# Designing a minibinder for a tRNA/rRNA methyltransferase

The target is a tRNA/rRNA methyltransferase.

Target sequence: MQTDNLEQGFFGIGIQNGKTPENLGVLWRSAQNMGASFIYTIGNRYSKQACDTHKAVGAMPYFHYETFEDFYAHLPKGAMLVGVELNESAEHLEDFKHPRRCVYLLGAEDHGLSNQAIDKAHYLVKFKSTLSLNVSVAGSIVMYDRGMKTEFST

Starting binder: SEQRLRDNRQTLRLLIDLLVKLAENPDATEDEIMQAGRDFLEDAKAYHVDDPEALALILGVILNNAINR

The two are predicted to dock like this:
């Protein structure tokens, strides 16, 4: 794991039970451009389009987990799980201090995050709108916000 | 600085406002979507942007999503 720079931290980003390979491809390109350490999926396996994106953009690793439990067991040590979810208890992104080492988790387009994911997430973050966003757009905005903030919560 | 933090928050608000505008106008043409993007960029000139390339990237993601919906 390439996490030697503790002051800079690292982040990963991924989708639980996504159904649209194009969204993964867009998220993947955004993640690579914004300096993510890895991208991942939980549950649904994606098509050759996702594989082509991985091959074309090079070094950023992609991980697939069959279940949330398997994913959670493989979280990098010391990393905080940040779920993106329209939930009453979620913090607004505008006021959110990102953990220095964290893994962002986006939910499926039609169901959001599973209850297990919500229960296990260390933080939940939402946008200041009731608008349901495309998963690749939501993930890209979260990564952009992380890049603009210089202070970490941990 | 305190001003840079405020500018970054305002830029995020403008991004969210753009998303809302696009969602409220599902029948907008590609030209109207692109114009909304240009209006966003004009409004964003009021604020310091630390990473203009990252802002351009996220704007492209937003507009392409709206065009291809």
């Amino acid at each position: 794991m390439q996490t030697d720079n503790l002051e800079q931290g690292f982040f990963g980003i991924g989708i639980q039970n996504g159904k649209t390979p194009e969204n993964l491809g867009v998220l993947w390109r955004s993640a690579q451009n914004m300096g993510a350490s890895f991208i991942y999926t939980i549950g649904n396996r994606y098509s050759k389009q996702a594989c082509d994106t991985h091959k074309a953009v090079g070094a950023m690793p992609y991980f697939h987990y069959e279940t949330f439990e398997d994913f959670y067991a493989h979280l990098p040590k010391g990393a905080m799980l940040v779920g993106v979810e329209l939930n009453e208890s979620a913090e607004h992104l505008e006021d959110f201090k990102h953990p220095r080492r964290c893994v962002y988790l986006l939910g499926a387009e039609d169901h959001g995050l599973s209850n297990q994911a919500i229960d296990k997430a260390h933080y939940l973050v939402k946008f200041k709108s009731t608008l349901s966003l495309n998963v690749s757009v939501a993930g890209s905005i979260v990564m952009y916000d992380r890049g603009m903030k210089t202070e970490f919560s941990t | 600085s305190e001003q840079r933090l405020r500018d970054n928050r305002q830029t995020l608000r403008l991004l969210i406002d753009l998303l809302v505008k696009l969602a409220e106008n599902p029948d907008a043409t590609e030209d109207e979507i692109m114009q909304a993007g240009r209006d966003f960029l004009e409004d964003a000139k009021a604020y310091h942007v630390d990473d203009p390339e990252a802002l351009a990237l996220i704007l492209g993601v937003i507009l392409n999503n709206a065009i291809n919906r």

All structures here are predicted, and every verdict on binding comes from calculations on their interfaces rather than from measurement.

## Step 1: A54I + V61I

The pair A54I + V61I is strongly disfavored by the calculation. Both positions lie on binder helix 3, where A54 rests against target Y144 and V61 against target V26 and V137. With isoleucine at both, the binder has no reliable placement. The added bulk may crowd a closely fitting face, although either replacement could be responsible. The starting design stays.

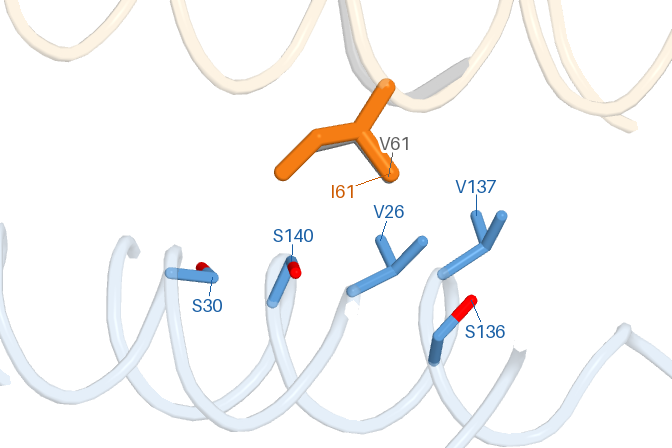
V61I beside target V26 and V137, with the old side chain gray, the new one orange and target residues blue. These views use one predicted model apiece and draw its polar contacts as dashes; only those that persist from model to model count as bonds in the text.

## Step 2: D31A + N65D

With D31A + N65D, the modelled interface improves. Binder position 31, on helix 2, makes no lasting target contact in either form. On helix 3, D65 keeps the asparagine's packing against target N134 and V137 and adds a hydrogen bond to N134. A carboxylate is a good acceptor, so this bond plausibly helps, even as binder R9 loses its hydrogen bond to the target E94 backbone. Neither replacement is tested alone, and both are carried forward.

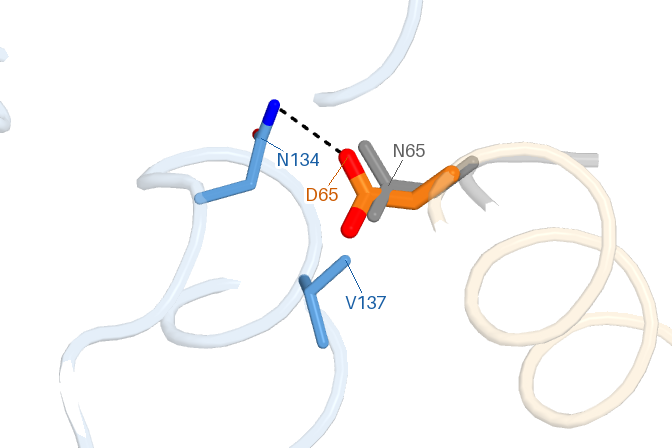
N65D with target N134 and V137.

## Step 3: A23L + L57I

The modelled interface deteriorates sharply with A23L + L57I. On helix 1, A23 only grazes target L131, and the larger leucine merely brushes target S132 and L133. On helix 3, I57 keeps target N33 but trades S30 for M34. Binder L19 also loses target I141. Extra bulk at 23 or branching near the backbone at 57 may shift the binder. Neither is kept.

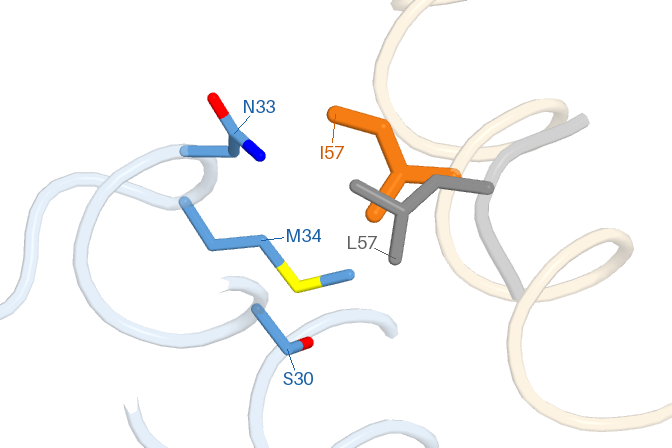
L57I with target S30, N33 and M34.

## Step 4: R9K + R13H

R9K + R13H leaves the modelled interface essentially unchanged. Both helix 1 positions face target E94. K9 packs against it where R9 hardly reaches it, while H13 retains the packing of R13 but exchanges a salt bridge for a hydrogen bond. Binder L19 gains target V137. These differences may offset one another, and the step 2 design remains the best design so far.

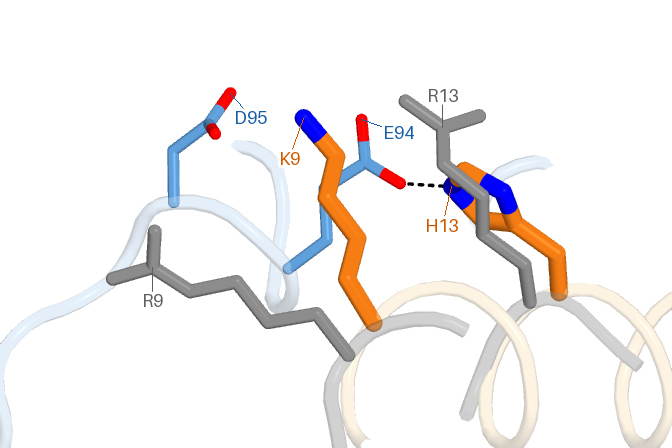
R9K + R13H with target E94 and D95.

## Step 5: R13N + L55M

The calculation heavily disfavors R13N + L55M. The short, neutral N13 gives up the arginine's salt bridge and packing with target E94. On helix 3, the flexible M55 only skims target Y144, whose side chain the leucine packs against. Loosening contacts on two helices at once probably outweighs the contact binder L19 gains with target V137. Both replacements are dropped.

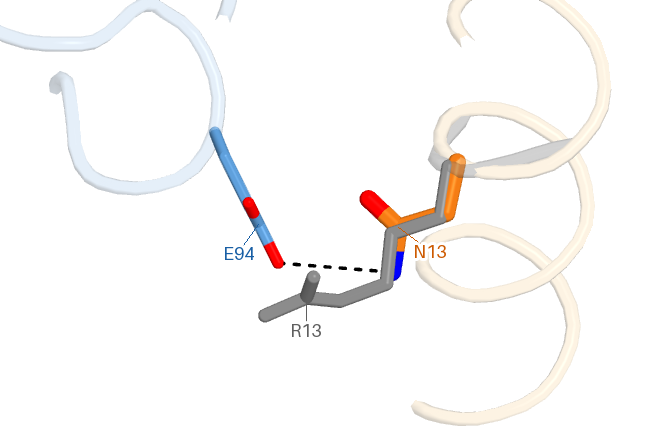
R13N with target E94.

## Step 6: L5K + L57Y

L5K + L57Y is favored by the calculation. Near the start of helix 1, L5 scarcely meets target T150, whereas K5 forms a salt bridge with target E151. Y57 preserves the packing against target S30 and N33 and adds a hydrogen bond to the S30 backbone, which a leucine side chain cannot make. Binder I62 gains target I141, while binder V61 loses target V26. Both new residues seem suited to their polar surroundings, and they join the best design so far together.

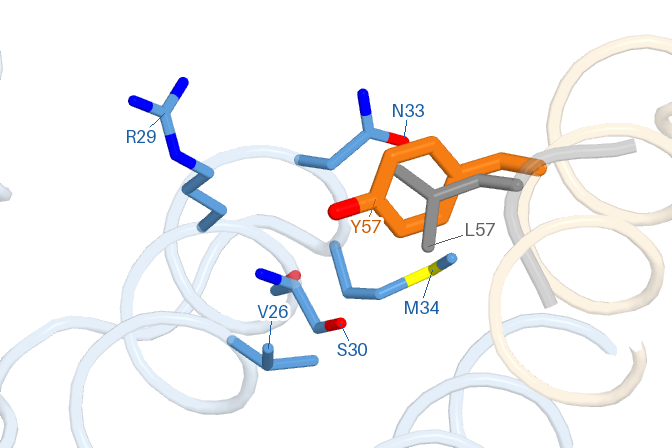
L57Y with target R29, S30 and N33.

## Step 7: V20R + D51F + D65N

Under V20R + D51F + D65N, the modelled interface deteriorates severely. Beforehand, V20 on helix 1 contacts target L131, D51 in a binder loop contacts target M148, and D65 hydrogen-bonds to target N134. Afterward, no dependable binding arrangement emerges. A long, charged arginine beside a leucine or a bulky ring in the loop could be disruptive. N65 is a less likely cause, since the starting design accommodates it. The step 6 design stays.

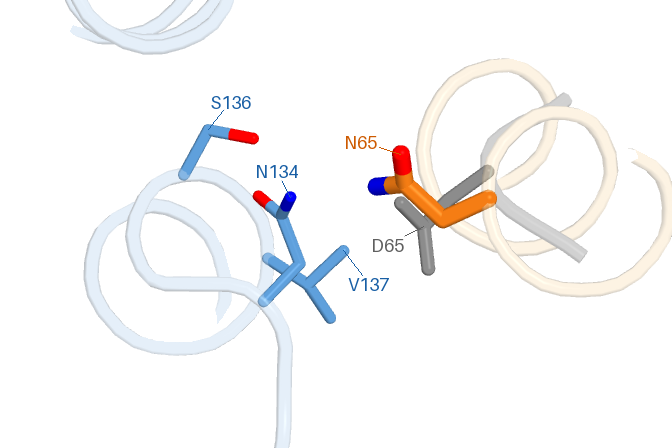
D65N with target N134, S136 and V137.

## Step 8: I16D + I58Q

I16D + I58Q is disfavored by a wide margin. I16 on helix 1 lies against target F127 and K128, and I58 on helix 3 sits among target S140, I141 and Y144. The variant cannot be positioned with confidence. Burying a carboxylate or an amide against largely nonpolar groups strips away water with little in return, which likely explains the result. Both isoleucines are retained.

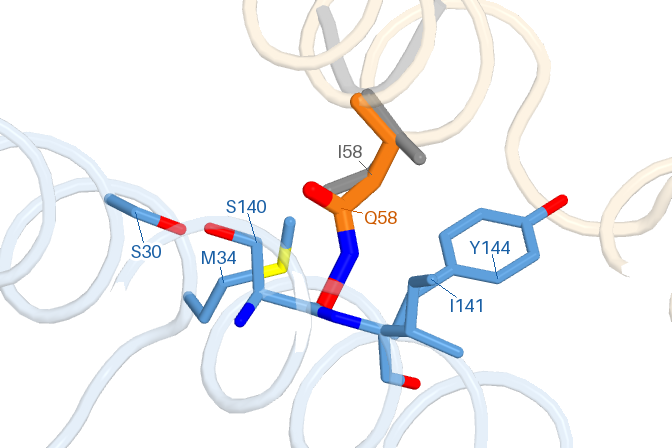
I58Q with target S140, I141 and Y144.

## Step 9: D17L + I58L + V61T

D17L + I58L + V61T brings a large deterioration in the modelled interface. D17 on helix 1 has only a glancing contact with target K128, but I58 and V61 cover target V137, S140, I141 and Y144 between them. Leucine changes the shape at 58, and threonine puts a hydroxyl where valine has a methyl. Either could spoil this packing, though the variant's placement is too uncertain to tell. None of the three is kept.

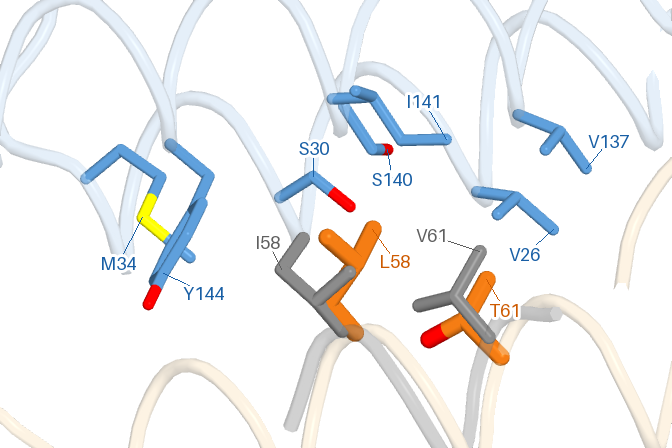
I58L + V61T laid onto the earlier design's pose, with target V137, S140, I141 and Y144.

## Step 10: L12A + A54S + V61I

The calculation strongly disfavors L12A + A54S + V61I. On helix 1, L12 packs against target L93 and E94, whereas A12 meets target Y144 and M148. S54 keeps target Y144 but loses M34, and I61 reaches target V26 as well as V137.

Binder N8 and Y57 lose their hydrogen bonds to the target backbone, and R9 loses its salt bridge to target D95. New contacts from binder T11, I16 and L19 do not compensate. Such widespread changes suggest that the binder has shifted, and the variant is set aside.

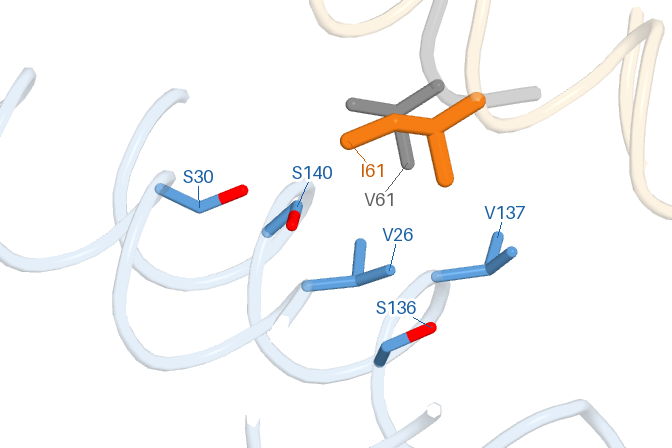
V61I with target V26, V137 and S140.

## Step 11: R9K + L19R + D51N

R9K + L19R + D51N is neither clearly favored nor disfavored. K9 keeps the salt bridge to target D95 but not the hydrogen bond to the E94 backbone, and N51 still meets target M148. On helix 1, L19 contacts target L131, L133 and I141, while R19 contacts L133 and V137, perhaps using its hydrocarbon stem in place of leucine. Binder L12 gains target D145 as I62 loses target I141. The step 6 design is still the best design so far.

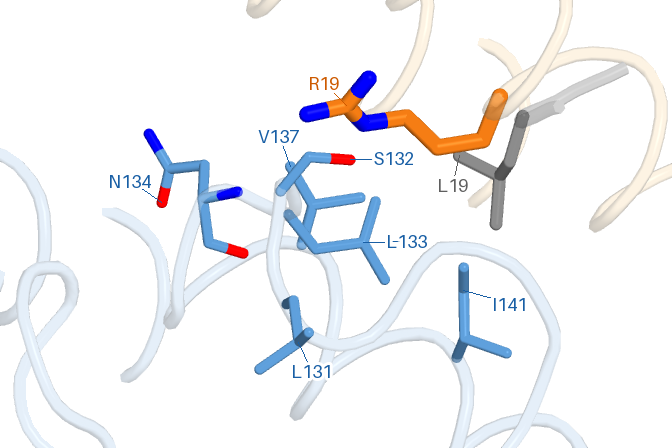
L19R with target L131, L133, V137 and I141.

## Step 12: R9M + Y57G + I58N

With R9M + Y57G + I58N, the modelled interface deteriorates greatly. Methionine cannot reproduce the salt bridge from R9 to target D95. Glycine removes the ring lying against target S30 and N33 and tends to destabilize helices. Asparagine brings a polar group to the site beside target I141 and Y144. No trustworthy complex is predicted, so any of these may contribute, and all are discarded.

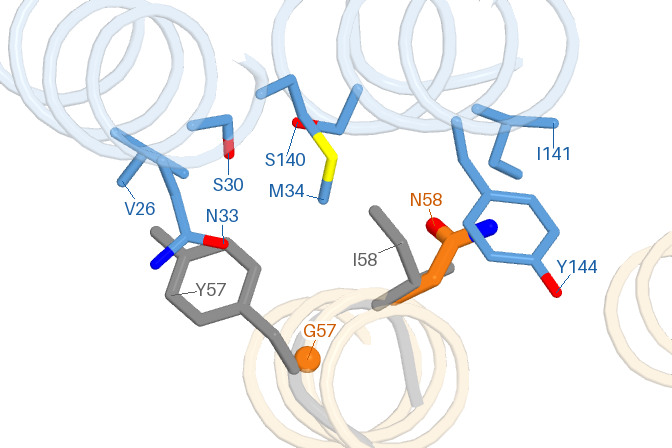
Y57G + I58N laid onto the earlier design's pose, with target S30, N33, I141 and Y144.

## Step 13: D50G + D51Y

The loop replacements D50G + D51Y are disfavored by the calculation. G50 loses the aspartate's faint contact with target M148, and Y51 packs against target Y144 and G147 instead of M148. Binder I62 also parts from target I141. A more flexible loop carrying a large ring may disturb the seating of helix 3, so both aspartates stay.

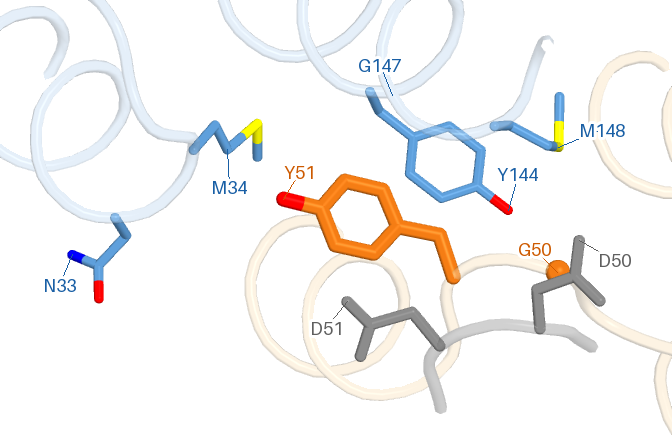
D50G + D51Y with target Y144, G147 and M148.

## Step 14: L19A + I58V + D65N

The modelled interface improves with L19A + I58V + D65N. A19 keeps target L133 but gives up L131 and I141. V58, still nonpolar and branched near the backbone, retains target S140, I141 and Y144. N65 keeps its packing but loses the hydrogen bond to target N134.

Elsewhere, binder L12, V20 and Y57 gain target D145, S129 and R29, respectively, although Y57 loses its hydrogen bond. Smaller side chains may let the helices settle more comfortably, but no single replacement can take the credit. All three enter the best design so far.

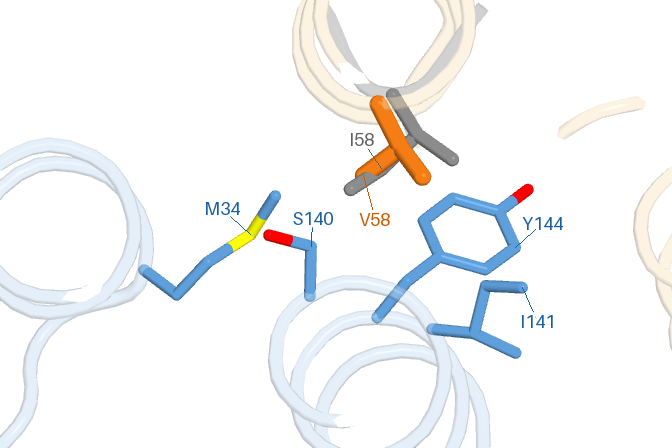
I58V with target S140, I141 and Y144.

## Step 15: L12N + Y57M + V61L

The calculation disfavors L12N + Y57M + V61L. N12 hydrogen-bonds to target D145 and meets Y144, but leaves L93 and E94. M57 trades target R29 for M34, and L61 adds target V26. Binder I16 gains target I141, yet R9 loses its hydrogen bond and salt bridge, and D51 loses target M148. As in step 10, helix 1 seems to drift from target L93, E94 and D95. The step 14 design stands.

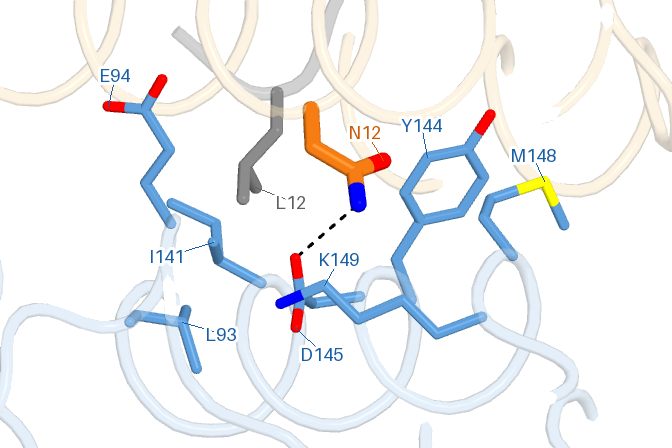
L12N with target L93, E94, Y144 and D145.

## Step 16: N8W + L12Y + V58S

N8W + L12Y + V58S makes the modelled interface deteriorate steeply. On helix 1, W8 contacts target M148 and K149 but lacks the asparagine's hydrogen bond to the M148 backbone. Y12 adds target I141 and bonds to the E94 backbone, while binder R9 loses its hold on E94. S58 only grazes target M34, S140 and Y144. Lost packing at 58 and crowding by the two rings may outweigh new contacts from binder T11, I16 and V61. The variant is not kept.

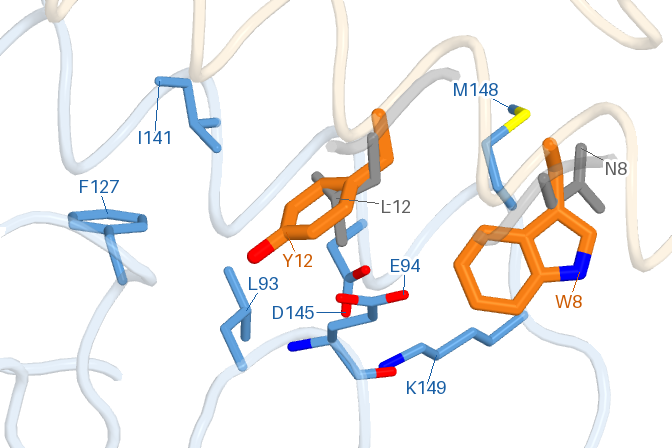
N8W + L12Y with target E94, I141, M148 and K149.

## The resulting design and what the target wants

The best design overall comes from step 14: SEQRKRDNRQTLRLLIDLAVKLAENPDATEAEIMQAGRDFLEDAKAYHVDDPEALAYVLGVILNNAINR

It carries L5K + L19A + D31A + L57Y + I58V, with position 65 back to asparagine. The calculation strongly favors it over the start, and its interface is predicted with confidence.

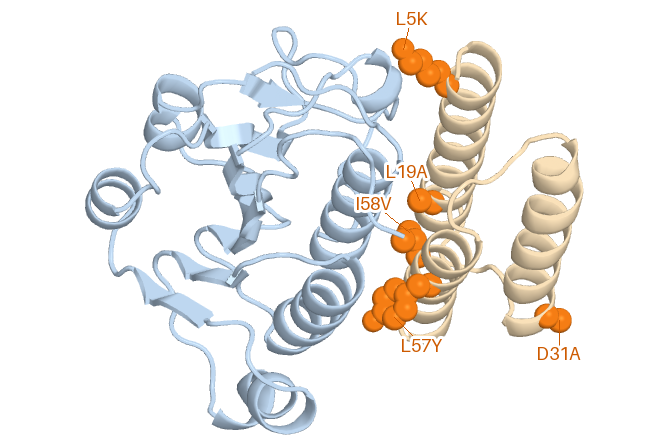
The whole final complex, with the target pale blue, the binder pale orange and side chains that differ from the start as orange spheres.

The predictions favor a compact, nonpolar face on binder helix 3 against target V137, S140, I141 and Y144. That means alanine at 54, leucine at 55, valine or isoleucine at 58, valine at 61 and isoleucine at 62. At its edges, they favor tyrosine at 57 against target R29, S30 and N33, and accept asparagine or aspartate at 65 beside target N134.

On helix 1, they favor nonpolar packing from L12, L15 and I16 against target L93, Y144 and F127, respectively, while position 19 accommodates quite different side chains. Polar contacts complete this helix: positive residues at 5 and 9 pair with target E151 and D95, and N8 bonds to the target M148 backbone.

The predictions argue against polar residues at 16 or 58, smaller residues at 12, aromatic rings at 51, and departures from A54 or V61. Each of these appears only alongside other replacements, so they are patterns across variants rather than isolated effects.